The starting design is a 124-residue nanobody set against a dinitrogenase iron-molybdenum cofactor biosynthesis domain-containing protein from Desulfosporosinus. All three of its complementarity-determining regions (CDRs) meet a surface formed by target strands and a neighbouring loop.

Target sequence: MAKKIAIPTNGEVLDAHFGRAAAFTVFEIEGQTARLVEVLSTVGLQHQHEGLANMFKNKGVEVLVCGGIGGGMINGLNAVGLQVVSGASGRVADVAQAYAEGKVVSTGSVCQHDHGHDHGHDHGHSCH

Starting nanobody: QVQLQESGGGLVQPGGSLRLSCAASGRTSIYSLMGWFRQAPGKGREFVASILWLDGRTDYTDSVKGRFTISRDNAKNTMYLQMNNLKPEDTATYYCARQDLYTGTNRESDFPHWGQGTQVTVSS

Residues are numbered sequentially along each chain, not by an antibody scheme. In CDR1, Arg27 forms a salt bridge with target Glu12, and Ile30 rests against the same glutamate. Binder Tyr31 lies across target Thr9, Gly11, Glu12, Thr25, Leu36 and Val39 and hydrogen-bonds to the Gly11 backbone. In CDR2, Leu54 touches target Leu36, while Arg57 hydrogen-bonds to that residue's backbone and lies against the like-charged target Arg35. In CDR3, Leu101 meets target Val39, and Tyr102 covers target Leu36 and Val37 while making a main-chain hydrogen bond with Val39. These structures and all the effects on binding described here may be plausible, but they are computed predictions, not measurements.

The first design carries I30K/Y102H and ranks lower than the start, which remains the reference. No reliable pose emerges, so there are no new contacts to inspect. Histidine may cover target Leu36 and Val37 less well than tyrosine, but its effect cannot be separated from that of the lysine.

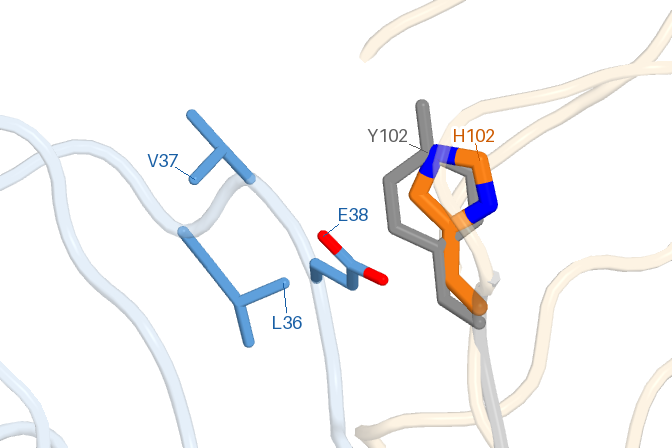
Y102H, overlaid on the earlier pose near target Leu36, Val37 and Glu38, with the old side chain gray, the new one orange and target residues blue. These views use one predicted model apiece and draw its polar contacts as dashes; only those that persist from model to model count as bonds in the text.

With Y31M/T103R, predicted affinity rises sharply. Binder Met31 gives up the tyrosine's broad contacts and hydrogen bond, settling against target Thr25 and Val92. Arg103, like the threonine before it, only grazes target Glu38. Elsewhere, binder Ser29 and the backbone of Ile30 gain hydrogen bonds to target Glu12, and binder Leu52 reaches target Leu36. Flexible methionine may let the loops seat better, although neither mutation can be credited alone. Both pass into the new reference.

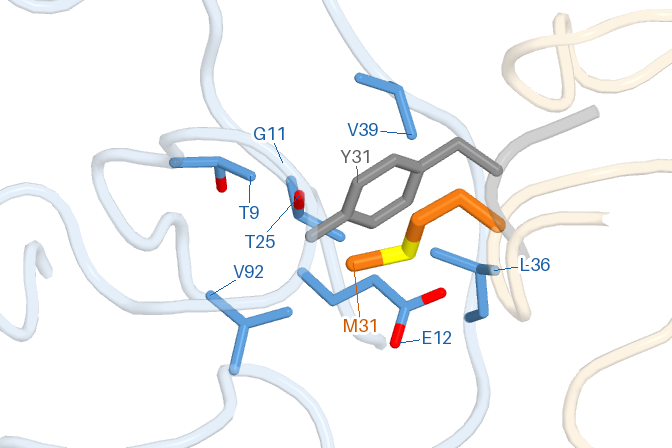
Y31M among target Thr9, Gly11, Glu12, Thr25, Leu36, Val39 and Val92.

The single mutation Y102G is far inferior by the score. The nanobody can no longer be placed with confidence. Glycine removes the ring that covers target Leu36 and Val37, and its flexibility probably loosens the backbone pairing with target Val39.

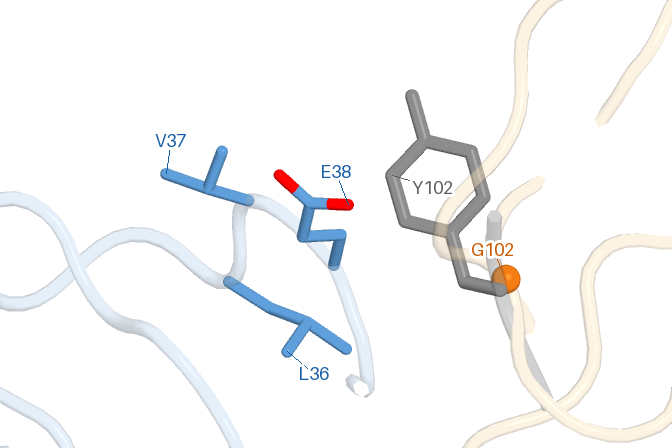
Y102G, superimposed on the earlier pose beside target Leu36, Val37 and Glu38.

Y102I/G104F also ranks far below the reference, and its pose is uncertain. Branched isoleucine may be a poor substitute for a flat ring, while phenylalanine may not fit where binder Gly104 just brushes target Val37 and Glu38. Neither mutation is kept.

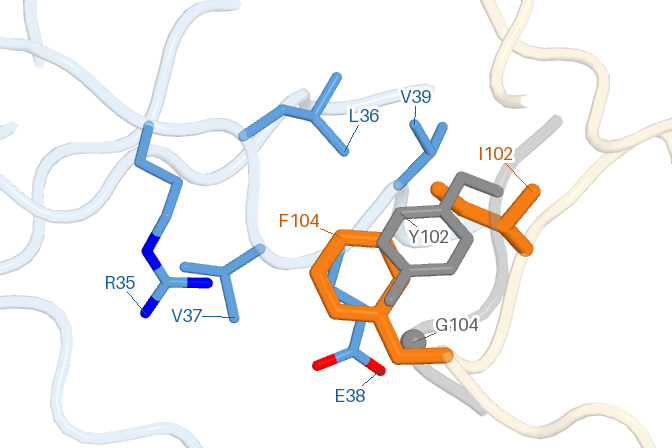
Y102I/G104F alongside the target stretch from Arg35 to Val39.

M31I leaves predicted affinity essentially unchanged. Isoleucine contacts target Leu36 and Val39 in place of Thr25 and Val92, apparently an even trade of one hydrophobic fit for another. The reference keeps methionine.

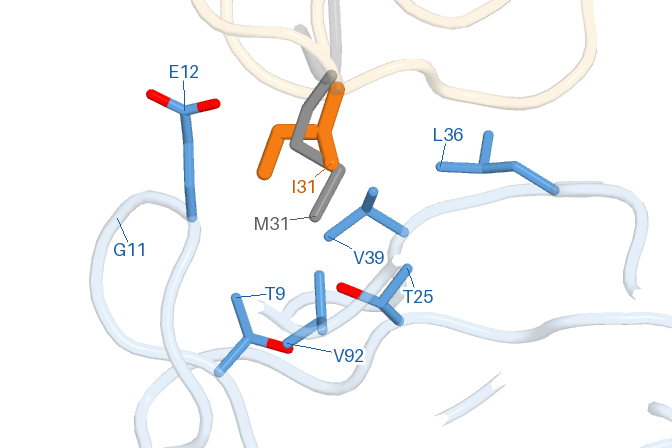
M31I with surrounding target residues, including Thr25, Leu36, Val39 and Val92.

With R27S/L101I, the modelled interface deteriorates severely, and no dependable pose remains. Serine cannot preserve the salt bridge to target Glu12, and isoleucine changes the shape presented to target Val39. Either could be responsible.

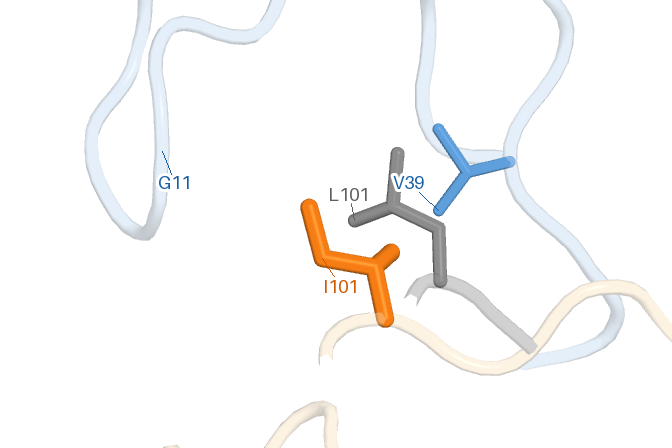
L101I near target Gly11 and Val39.

The related pair R27K/L101I likewise ranks far lower than the reference and yields no clear placement. Keeping a positive charge at binder position 27 is therefore not enough in this combination. The shared isoleucine, which branches close to the backbone, is a reasonable suspect, but both designs also lose arginine.

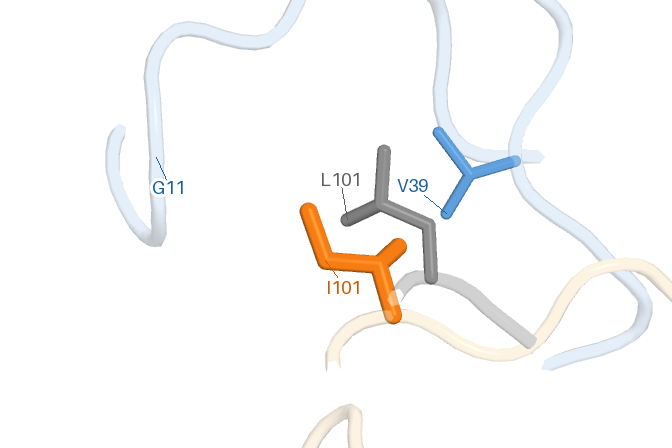
L101I, from the R27K/L101I design, beside target Gly11 and Val39.

Predicted affinity falls steeply with L52Y. Binder Leu52 sits against target Leu36, and a longer, rigid ring may crowd that spot. Without a trustworthy pose for the variant, this remains an inference.

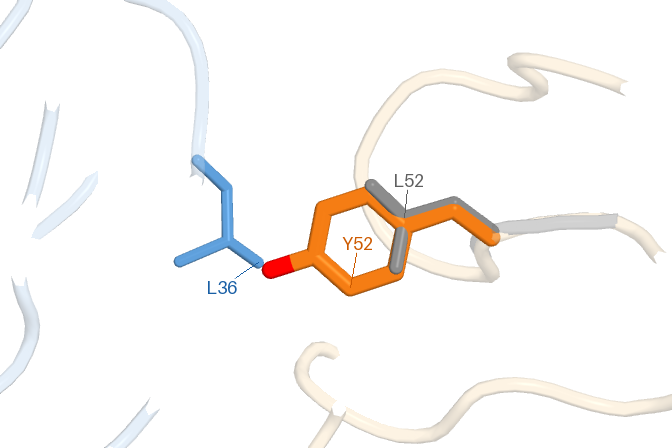
L52Y, laid onto the earlier pose next to target Leu36.

S29N/R57F is inferior by the score. Binder Asn29 still touches target Glu12 but lacks serine's hydrogen bond. Phe57 removes the like-charge pairing with target Arg35, yet loses the bond to the target Leu36 backbone and finds no stable contact. The lost hydrogen bonds plausibly outweigh any relief of repulsion.

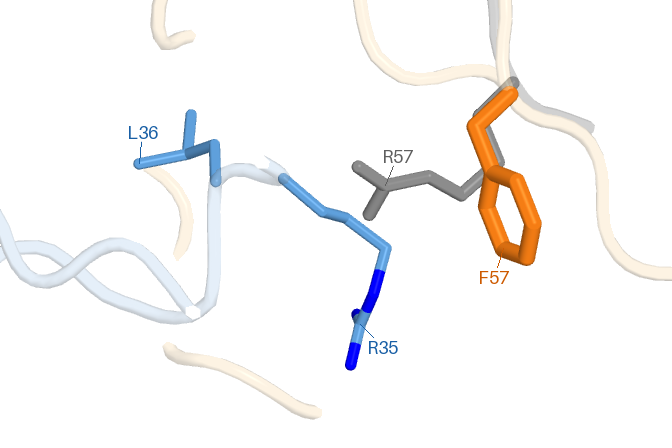
R57F with target Arg35 and Leu36.

R57P, made alone, ranks far lower, and the reference again stands. The binding geometry is unresolved. Proline cannot reproduce arginine's reach or donate a hydrogen bond, and it may also distort CDR2.

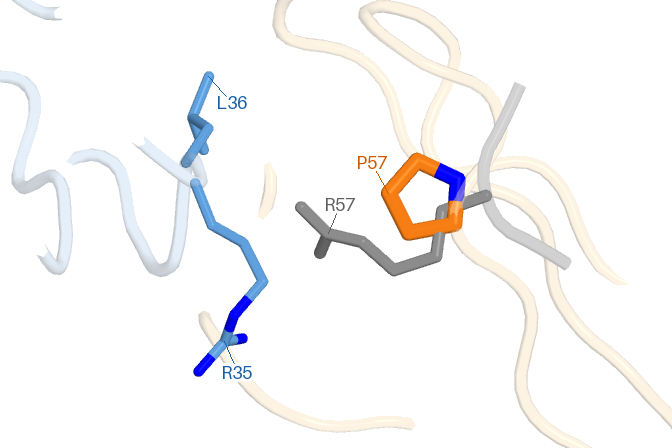
R57P beside target Arg35 and Leu36.

With L101Y, the modelled interface improves greatly. Where leucine meets only target Val39, tyrosine also reaches Thr9, Gly11 and Ala23 and hydrogen-bonds to the Gly11 backbone. A ring tipped with a hydroxyl seems well suited to this patch of small side chains and accessible backbone, part of which binder Tyr31 covers in the starting design. Binder Met31 gains contact with target Glu12 and binder Arg103 bonds to the target Val39 backbone, although binder Leu52 leaves target Leu36. The gain belongs to this one mutation, and the design becomes the reference.

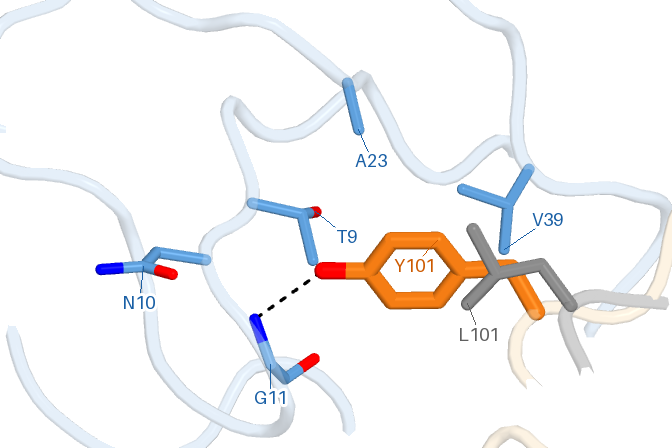
L101Y among target Thr9, Asn10, Gly11, Ala23 and Val39.

M31L/L54Y ranks higher than this new reference. At binder position 31, methionine's contacts with target Glu12, Thr25 and Leu36 give way to leucine's wholly hydrophobic set of Leu36, Val39 and Val92. Binder Tyr54 keeps the contact with target Leu36, adds Phe27, Arg35 and Ala93, and hydrogen-bonds to the Ala34 backbone. Binder Leu52 also returns to target Leu36. The wider reach of tyrosine is an attractive explanation, but either mutation may contribute, and both are carried forward.

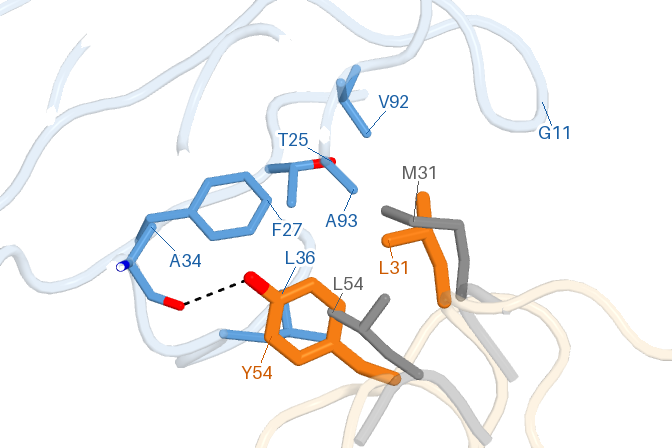
M31L/L54Y with target Gly11, Thr25, Phe27, Ala34, Leu36, Val92 and Ala93.

Y54F/Y102R brings a large fall in predicted affinity. Lacking the hydroxyl, binder Phe54 loses the bond to target Ala34 and retains only target Phe27 and Leu36. Binder Arg102 keeps the main-chain bond to target Val39 and adds a bond to the Val37 backbone, but no longer covers Leu36. Binder Ile30 and Tyr101 also lose touch with target Glu12 and Thr9, respectively. The cost cannot be divided between the two mutations.

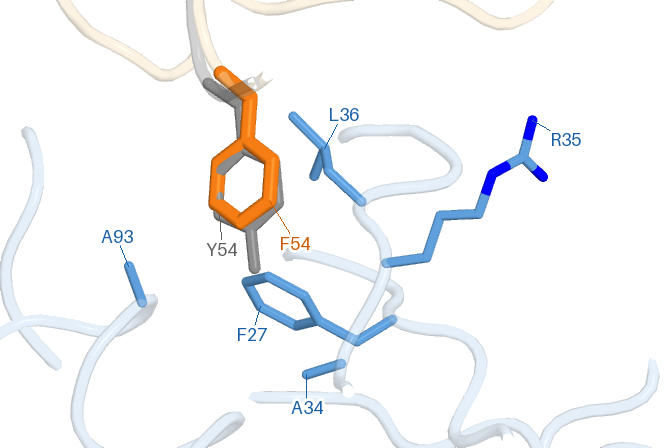
Y54F near target Phe27, Ala34, Arg35, Leu36 and Ala93.

L31N is far inferior to the reference by the score. Asparagine gains a hydrogen bond to the target Gly11 backbone and still touches Val39, but abandons Leu36 and Val92. Binder Leu52, Tyr54 and Tyr101 lose their respective contacts with target Leu36, Arg35 and Thr9. A small polar amide apparently cannot replace the nonpolar bulk that helps seat all three loops.

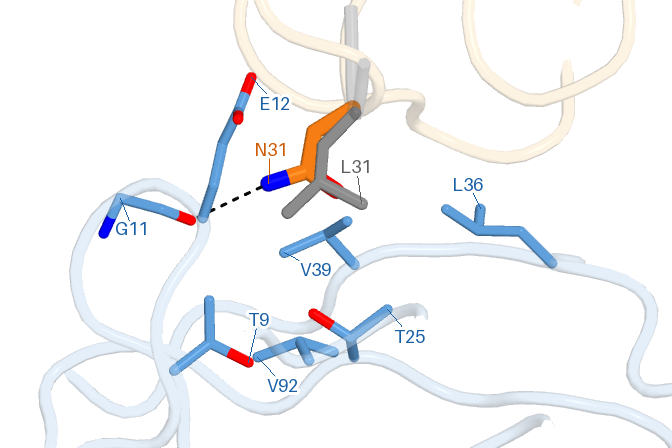
L31N amid target residues including Gly11, Leu36, Val39 and Val92.

L31F/Y102F ranks lower than the reference. Binder Phe31 adds target Glu12 and Thr25 to leucine's contacts, and Phe102 preserves those of tyrosine, so the local contacts do not explain the decline. Farther away, binder Tyr54 loses target Arg35, and binder Tyr101 loses target Thr9 and Gly11. The larger ring at position 31 may displace its neighbours, though the missing hydroxyl at 102 could also matter.

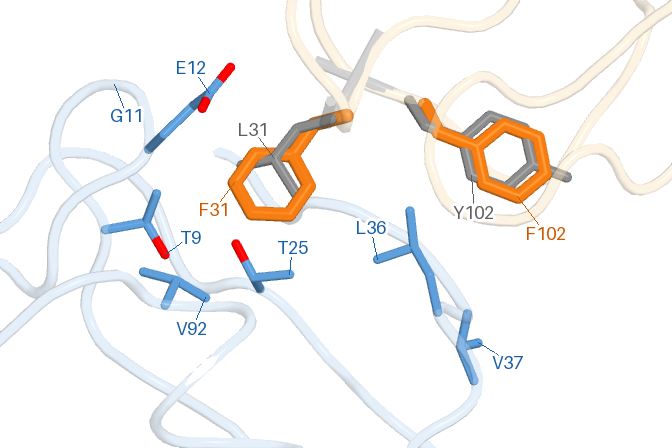
L31F/Y102F with target Thr9, Gly11, Glu12, Thr25, Leu36, Val37 and Val92.

The best design overall is thus Y31L/L54Y/L101Y/T103R relative to the start. It ranks far higher than the starting nanobody, and its interface is predicted with confidence.

Final nanobody: QVQLQESGGGLVQPGGSLRLSCAASGRTSILSLMGWFRQAPGKGREFVASILWYDGRTDYTDSVKGRFTISRDNAKNTMYLQMNNLKPEDTATYYCARQDYYRGTNRESDFPHWGQGTQVTVSS

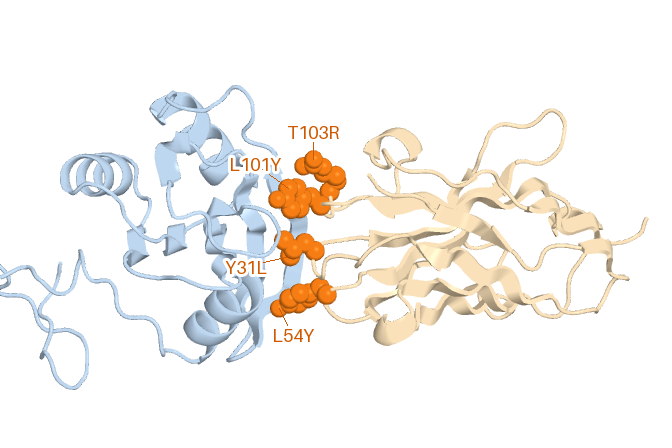
The whole final complex, with the target pale blue, the binder pale orange and side chains that differ from the start shown as orange spheres.

Against this target, the predictions favor a binder that covers the hydrophobic strand residues Leu36, Val37 and Val39 and hydrogen-bonds to the backbone around them. Tyrosines carry much of that interface: binder Tyr101 reaches target Gly11, binder Tyr54 reaches target Ala34, and binder Tyr102 lies along the strand with its main chain paired to target Val39. Binder position 31 is best served by a medium-sized hydrophobic side chain such as leucine, methionine or isoleucine, and position 52 by leucine rather than tyrosine. The favored design also has Arg27 paired with target Glu12, and Arg57 and Arg103 bonded to the target backbone, although the separate value of Arg27 and Arg103 is untested.

The predictions disfavor asparagine at binder position 31, proline at 57 and glycine at 102. Every other design that replaces Tyr102 or places isoleucine at 101 also ranks lower, though each carries a second mutation. An added contact or hydrogen bond appears to be a poor bargain when it pulls the binder's tyrosines away from their own partners.